User: A glutamine offers its polar amide beside a stretch of leucines, valines and isoleucines on the antibiotic biosynthesis monooxygenase from a Geodermatophilaceae bacterium. How does this nanobody meet that surface?

Target: MIVVTAFAQVRPDSVDAARAALQRAQEATVTEDGCEAYRFYAAIDDPSAIVAVENWRDLPALQAHLQTPHVADLIGALQDLVVSPIDIQAYDATRVQLG

Starting nanobody: QVQLQESGGGLVQAGGSLRLSCAASEHTVILFNLGWFRQAPGKEREFVAAIGAVASRTYYADSVKGRFTISRDNAKRTQYLQMSSLKPEDTAVYYCAATRDIFRPPLLGSYDYWGQGTQVTVSS

Predicted complex (target, then binder):
């Protein structure tokens, strides 16, 4: 399983535009083959600080996701709305059963 | 940490072809923007070509358009620069590079990881 986190700091005046773009991407992504979890979250104390938390079955599924039109659309919508480079981390992880 | 290693450089006659390869140590590199840069003696390092993680979109410096082709083979964690119609002005050390910043165009900017470089020499 591949776990992805992507952290974005959005310009304060662009939060509504960013949220609209993120919502479109989220709705399209959850139907993809190999998408096990995909959701955006905002920090409790800063609505412009956003993280994606994603679970992908494997790297090929994540690669296929990056090739979709809705990811290209998301990048096009966000590139001028963020104040800094988006920080993307990916982990090859095994789920631990906690009870 | 991602480590990058170039290969395929050498001496070639003008009009000839070479294919450079860049192997990455980590499979997560398939999620990165990848690029090639070059530096001739006494000159600044300059952008040559890049291929994005998203849509595998390609970008080229004007000086190499139509002569060079960048590609990637994600299964092998390797990117390639196919160089054709080589000119003496293409003589340089070529560096492969990678960055996690896939939301910026890969033309210019901070690349996080760099290879050691491979020499390409084009003779008349």
């Amino acid at each position: 399983m591949i776990v992805v986190t992507a952290f974005a700091q959005v310009r304060p005046d662009s939060v509504d535009a960013a949220r609209a773009a993120l919502q479109r991407a989220q709705e399209a992504t959850v139907t993809e083959d190999g998408c096990e979890a995909y959701r955006f979250y905002a920090a409790i104390d800063d609505p412009s600080a956003i993280v994606a938390v994603e679970n992908w079955r494997d790297l090929p599924a994540l690669q296929a996701h990056l090739q979709t039109p809705h990811v290209a659309d998301l990048i096009g919508a966000l590139q001028d709305l963020v104040v800094s480079p988006i920080d993307i981390q990916a982990y090859d992880a095994t789920r631990v059963q906690l009870g | 940490q991602v480590q990058l290693q170039e290969s395929g450089g050498g001496l070639v006659q003008a009009g000839g072809s070479l294919r450079l390869s860049c192997a990455a140590s980590e499979h997560t590199v398939i999620l990165f923007n990848l690029g090639w840069f070059r530096q001739a003696p006494g000159k600044e390092r300059e952008f040559v070509a890049a291929i994005g993680a998203v849509a595998s979109r390609t970008y080229y410096a004007d000086s190499v358009k139509g002569r060079f082709t960048i590609s990637r083979d994600n299964a092998k964690r390797t990117q390639y620069l196919q160089m054709s119609s080589l000119k003496p002005e293409d003589t340089a050390v070529y560096y492969c590079a990678a960055t996690r910043d896939i939301f910026r165009p890969p033309l210019l900017g901070s690349y996080d990881y760099w290879g050691q470089g491979t020499q390409v020499t084009v003779s008349s």

Reply: All structures and outcomes here come from comparing computed models, not from measurement. Numbering runs sequentially along each chain, without an antibody scheme.

That glutamine, target Gln67, hydrogen-bonds to the backbone of Ala53, Ala55 and Ser56 in the binder's CDR2 loop. Ala55 also shares a backbone hydrogen bond with target Leu66, and binder Val54 rests on target Val71, Ala72 and Ile75. CDR1 covers target Leu59, Leu62 and Gln63, while Ile102 and Phe103 of CDR3 reach target Leu66, Ile75, Ile86 and Ile88.

User: Say whether changing the binder's histidine 27 to serine, isoleucine 30 to asparagine, leucine 31 to glutamate and alanine 55 to tyrosine hurts or helps binding.

Reply: It hurts predicted binding badly. The original CDR1 residues lie against target Leu59, Leu62 and Gln63, whereas this design cannot be placed reliably. Polar replacements probably suit those leucines poorly, and tyrosine may crowd CDR2, but no single edit can be blamed.

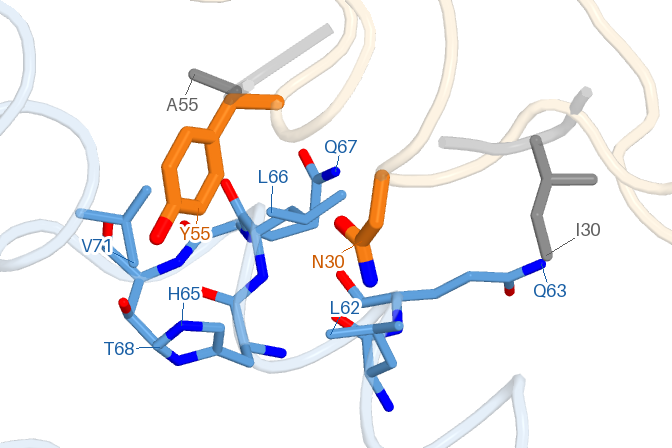
Isoleucine 30 to asparagine and alanine 55 to tyrosine are laid onto the earlier pose, with old side chains gray, new ones orange, and target residues including Leu62, Gln63 and Gln67 blue. Dashes in these pictures mark polar contacts in a single prediction; only those that persist from model to model count as bonds in the text.

User: Would histidine 27 to methionine disrupt binding?

Reply: No, predicted binding looks undisturbed. Both side chains lean on target Leu59, so methionine seems to supply an equivalent contact. The edit is not kept.

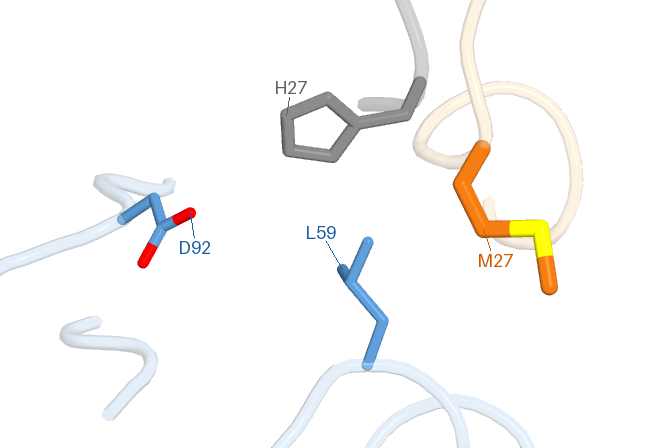
Histidine 27 to methionine is shown with target Leu59 and Asp92.

User: Do isoleucine 30 to threonine, leucine 31 to serine, valine 54 to isoleucine and alanine 55 to glycine make the association less stable?

Reply: Yes, the modelled association becomes far less stable. No dependable pose emerges. The CDR1 edits remove hydrophobic bulk facing target Leu59 and Leu62, while the CDR2 edits enlarge one side chain and loosen the backbone. Any of these could contribute.

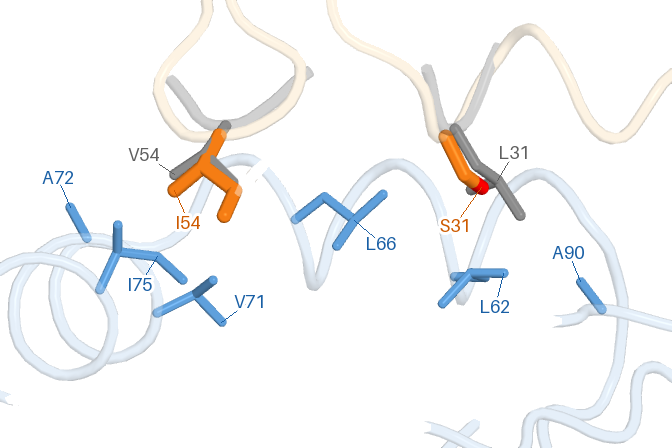
Valine 54 to isoleucine and leucine 31 to serine appear with target Leu62, Leu66, Val71 and Ile75.

User: Suppose the only edit is valine 54 to methionine. What happens to binding?

Reply: Predicted binding decreases sharply. Valine nestles against target Val71, Ala72 and Ile75, but with methionine the nanobody's placement becomes uncertain. This helical patch apparently suits valine's compact, nonpolar shape better than a long, flexible chain.

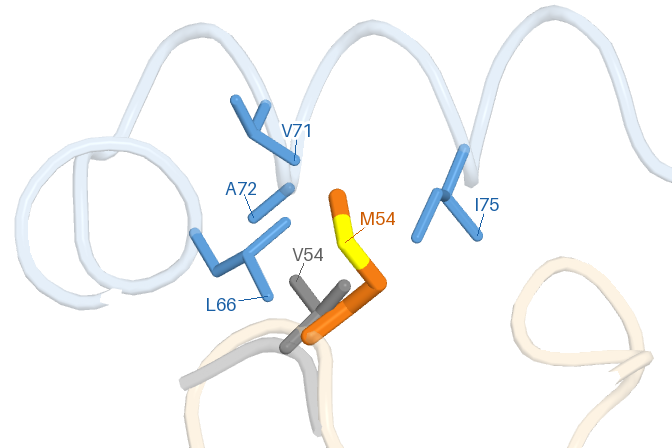
Valine 54 to methionine is laid onto the earlier pose beside target Val71, Ala72 and Ile75.

User: Would one anticipate a drop in predicted binding from alanine 53 to leucine, arginine 100 to phenylalanine, isoleucine 102 to serine and phenylalanine 103 to leucine?

Reply: Yes, a large drop is predicted. The binder's Ile102 and Phe103 cover target Leu66, Ile75, Ile86 and Ile88, and shrinking both plausibly uncovers that surface. With several edits and no trustworthy pose, the cause stays open.

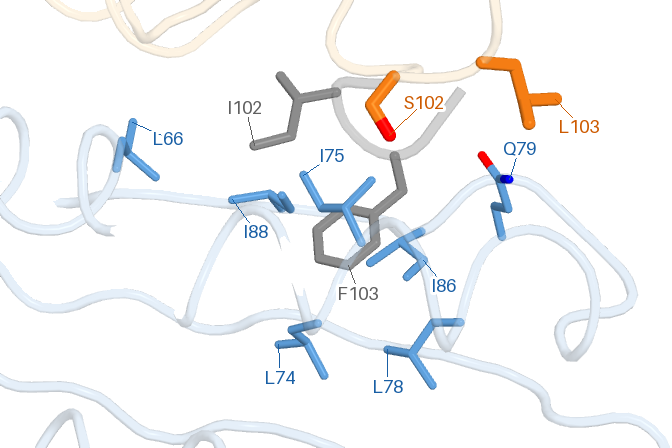
Phenylalanine 103 to leucine and isoleucine 102 to serine are overlaid on the earlier pose near target Leu66, Ile75, Ile86 and Ile88.

User: Does a design with serine 56 to glycine, arginine 100 to lysine, aspartate 101 to tryptophan and phenylalanine 103 to tryptophan bind less well than the best design so far?

Reply: Yes, it is predicted to bind less well. Its new contacts are unresolved. Tryptophan may be too broad for Phe103's place among the target's isoleucines, or glycine may loosen the backbone that meets target Gln67.

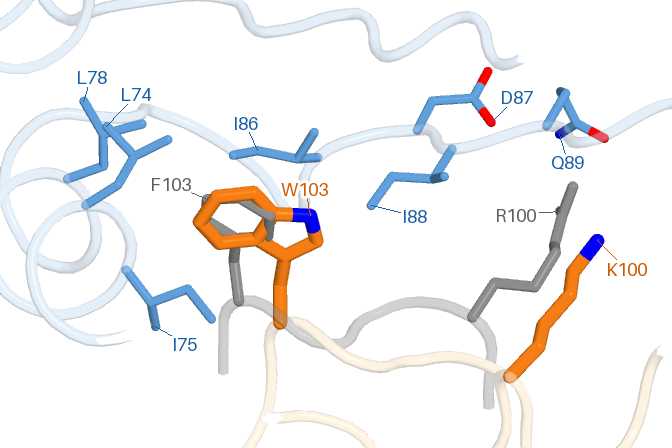
Phenylalanine 103 to tryptophan and arginine 100 to lysine appear with target Ile75, Ile86, Ile88 and Gln89.

User: Do leucine 31 to tyrosine, valine 54 to threonine, aspartate 101 to glutamate and arginine 104 to tyrosine hurt or help?

Reply: They hurt predicted binding greatly, leaving no convincing pose. Binder Asp101 and Arg104 only skim target Pro85, so suspicion falls more on positions 31 and 54, where hydroxyl groups would face hydrophobic surface. Neither edit is isolated.

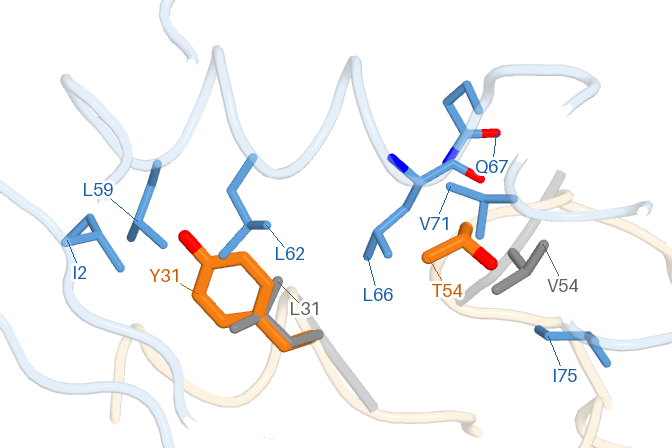
Valine 54 to threonine and leucine 31 to tyrosine are laid onto the earlier pose near target Leu62, Leu66, Val71 and Ile75.

User: Would arginine 100 to lysine alone disrupt binding?

Reply: No, modelled binding looks unchanged. Arginine grazes target Gln89, and lysine brushes target Ile88 and Gln89, keeping the same charge at the interface's edge. The starting nanobody remains the best design so far.

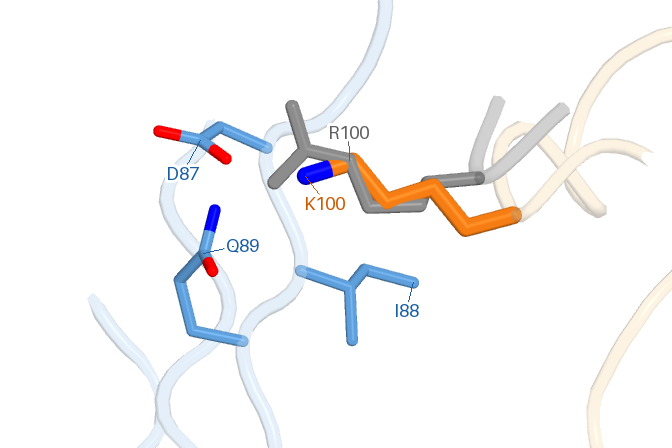
Arginine 100 to lysine is shown with target Asp87, Ile88 and Gln89.

User: Does isoleucine 102 to proline make the association less stable?

Reply: Yes, it is expected to be less stable. Isoleucine spans target Leu66 and Ile88, while proline reaches only Ile88. Its smaller hydrophobic surface or its constrained backbone may be responsible.

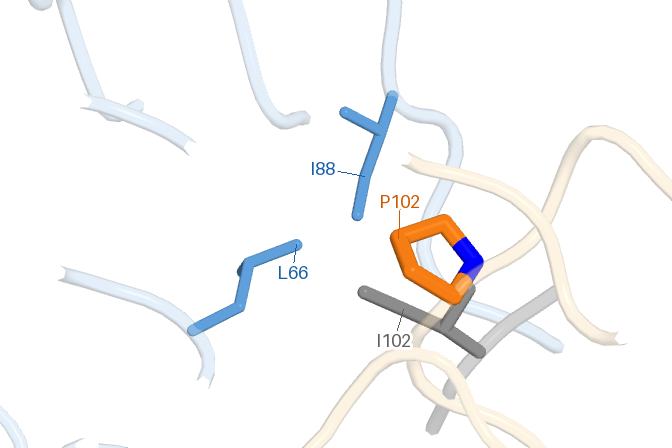
Isoleucine 102 to proline appears with target Leu66 and Ile88.

User: What happens to binding with alanine 55 to threonine?

Reply: Predicted binding falls steeply. Alanine's backbone hydrogen-bonds to target Leu66 and Gln67, and the threonine design finds no reliable placement. Such a close approach may depend on both alanine's small size and its backbone preferences.

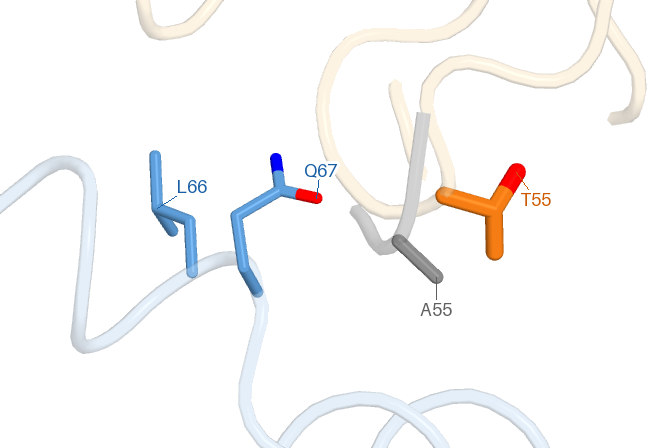
Alanine 55 to threonine is shown with target Leu66 and Gln67.

User: Would one anticipate lower predicted affinity from leucine 31 to tyrosine, aspartate 101 to methionine, isoleucine 102 to leucine and arginine 104 to lysine?

Reply: Yes, predicted affinity is far lower. Tyrosine may fit poorly against target Leu62, and leucine branches differently from the isoleucine that meets target Leu66 and Ile88. The pose is too uncertain to distinguish these possibilities.

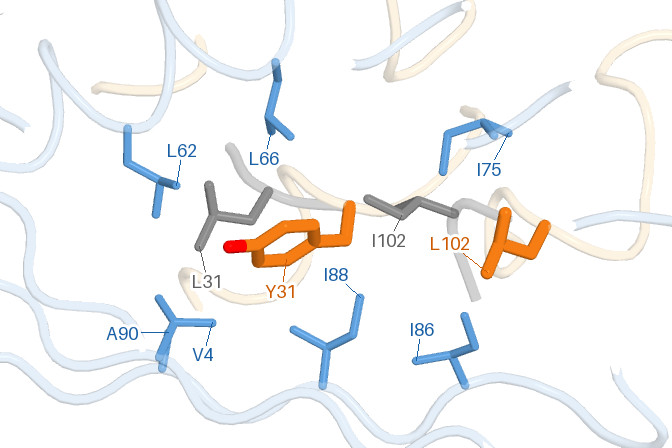
Leucine 31 to tyrosine and isoleucine 102 to leucine appear with target Leu62, Leu66 and Ile88.

User: Does a design with valine 54 to leucine, alanine 55 to glycine, arginine 100 to asparagine and arginine 104 to aspartate bind less well?

Reply: Yes, far less well by prediction, with no settled pose. Both arginines make only glancing contact, so disturbing CDR2 against target Leu66, Gln67 and Val71 seems the likelier cause, although the charge change could also matter.

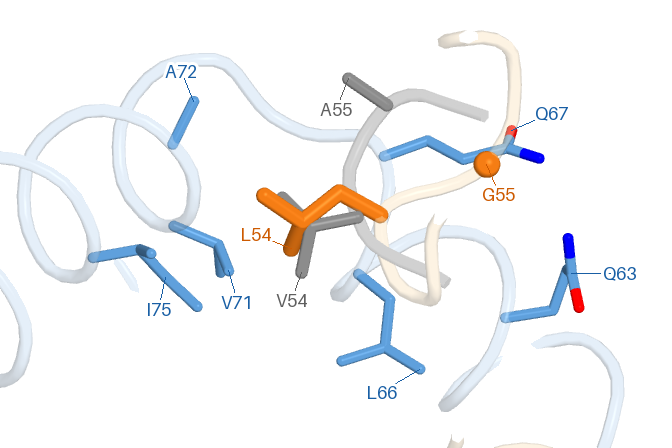
Valine 54 to leucine and alanine 55 to glycine appear with target Leu66, Gln67, Val71 and Ile75.

User: Say whether arginine 100 to isoleucine, aspartate 101 to glutamate, isoleucine 102 to phenylalanine and proline 106 to arginine hurt or help.

Reply: They help predicted binding, and all are carried forward. The longer Glu101 rests on target Pro85, which aspartate hardly reaches. Phe102 keeps target Ile88 but loses Leu66, and neither Ile100 nor Arg106 makes steady contact.

Elsewhere, binder Leu31 gains target Leu66, and binder Phe103 trades target Ile88 for Gln79 and Val82. CDR3 seems to settle differently, though no one edit can take the credit.

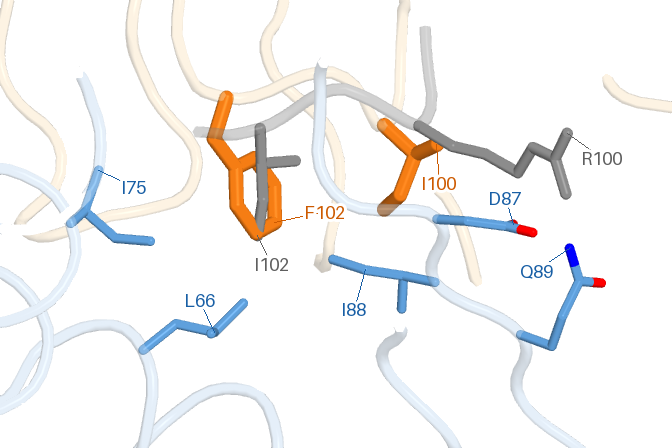
Isoleucine 102 to phenylalanine and arginine 100 to isoleucine appear with target Leu66, Ile75, Ile88 and Gln89.

User: Would glycine 52 to alanine disrupt binding?

Reply: No, it enhances predicted binding and joins the best design so far. Neither residue steadily touches the target, so direct contacts do not explain the gain. Alanine may stiffen the backbone leading into the CDR2 contact segment.

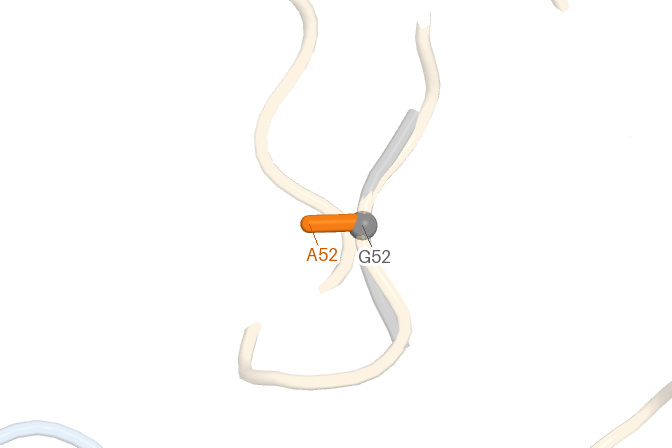
Glycine 52 to alanine is shown, with no target residue close enough to draw.

User: Does arginine 104 to lysine make the association less stable?

Reply: No, computed stability is about the same. Arginine's faint contact with target Pro85 disappears, suggesting it contributes little. Arginine stays.

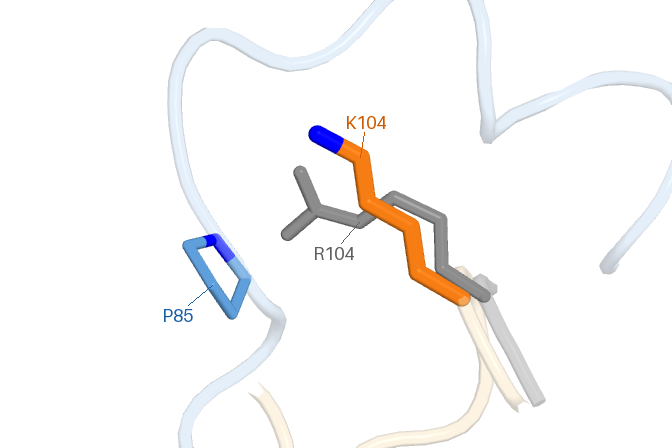
Arginine 104 to lysine appears with target Pro85.

User: Suppose the edit is leucine 31 to methionine. What happens to binding?

Reply: Predicted binding decreases. Both side chains meet target Leu59, Leu62, Gln63 and Leu66, so the contacts alone give no explanation. Branched leucine may fill this space more snugly than flexible methionine.

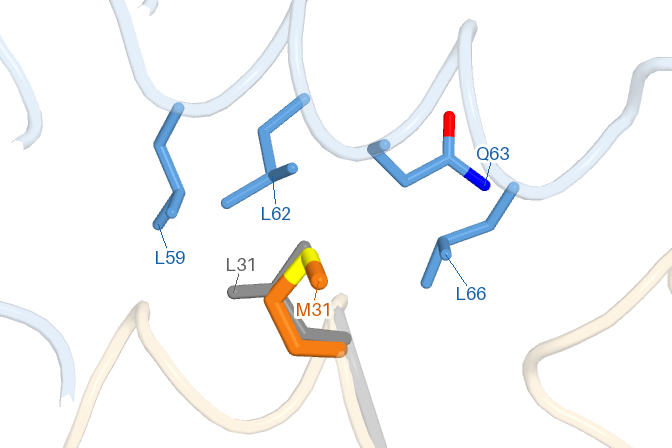
Leucine 31 to methionine is shown with target Leu59, Leu62, Gln63 and Leu66.

User: Would one anticipate a loss of predicted binding from threonine 28 to isoleucine, serine 56 to phenylalanine, phenylalanine 103 to tryptophan and arginine 104 to threonine?

Reply: Yes, a large loss is predicted. Phe56 lies against target Gln63 and Gln67 and keeps its backbone hydrogen bond, but lacks serine's side-chain bond to Gln67. Trp103 loses target Leu78 and Val82, while positions 28 and 104 remain marginal.

Binder Ala55 gains a backbone bond to target Gln67, yet binder Ile30 and Leu31 lose target Gln63, and Leu31 also loses target Leu66. The added bulk may shift the whole nanobody.

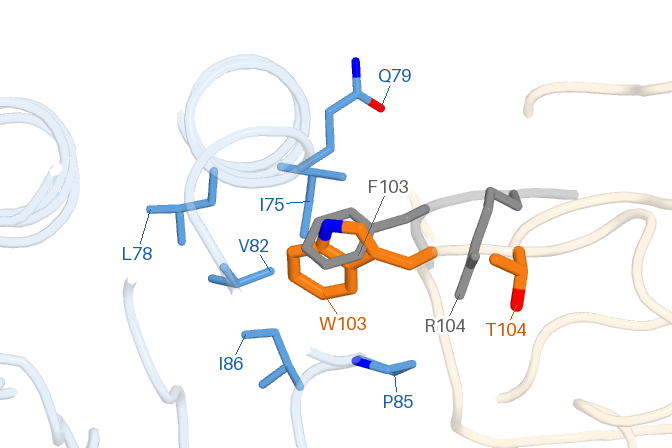
Phenylalanine 103 to tryptophan and arginine 104 to threonine appear with target Ile75, Leu78, Val82 and Pro85.

User: Does the phenylalanine 102 to tyrosine design bind less well than the best design so far?

Reply: No, it is predicted to bind better, and the edit is kept. By this stage Phe102 touches target Leu66, Ile75 and Ile88, and tyrosine does likewise. The ring preserves that packing, but no new contact explains the hydroxyl's benefit.

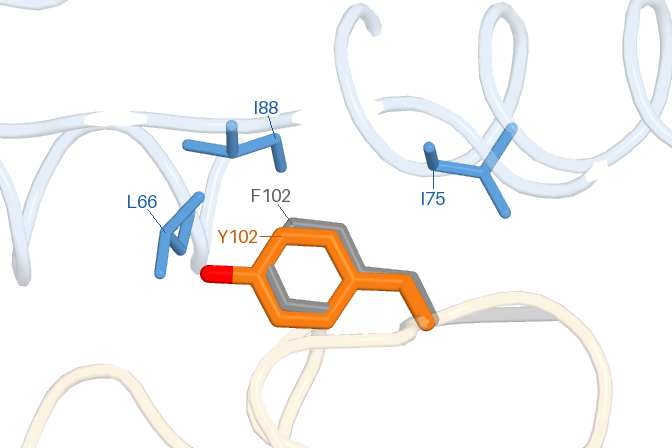
Phenylalanine 102 to tyrosine is shown with target Leu66, Ile75 and Ile88.

User: Which design is best overall?

Reply: It combines glycine 52 to alanine, arginine 100 to isoleucine, aspartate 101 to glutamate, isoleucine 102 to tyrosine and proline 106 to arginine. Its predicted binding is far better than the starting nanobody's, with a confidently modelled interface in which Ile100 also meets target Ile88.

Final nanobody: QVQLQESGGGLVQAGGSLRLSCAASEHTVILFNLGWFRQAPGKEREFVAAIAAVASRTYYADSVKGRFTISRDNAKRTQYLQMSSLKPEDTAVYYCAATIEYFRPRLLGSYDYWGQGTQVTVSS

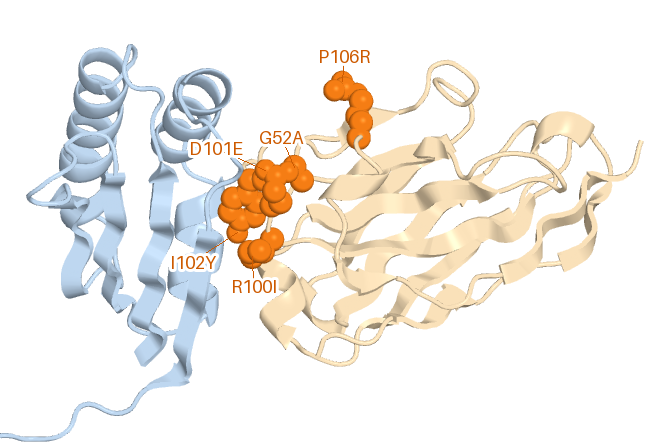
The whole final complex shows the target in pale blue, the binder in pale orange, and side chains that differ from the start as orange spheres.

User: What does this target want from a binder?

Reply: The predictions favor closely fitted hydrophobic side chains around a hydrogen-bonded CDR2. In CDR1, that means Ile30 and especially Leu31 against the target helix from Leu59 to Leu66. In CDR2, they favor alanine at 52, compact Val54 on target Val71, Ala72 and Ile75, and small Ala53, Ala55 and Ser56 bonding to target Leu66 and Gln67.

In CDR3, they favor an aromatic ring at 102, preferably tyrosine, over target Leu66, Ile75 and Ile88, with Phe103 against the patch formed by target Ile75, Leu78, Val82 and Ile86. Binder positions 27, 100 and 104 look more forgiving.

The predictions disfavor methionine at 31 or 54, threonine at 55 and proline at 102. Polar replacements at 30 and 31, a bulky residue at 56 and tryptophan at 103 also look risky, though that evidence comes only from combined edits.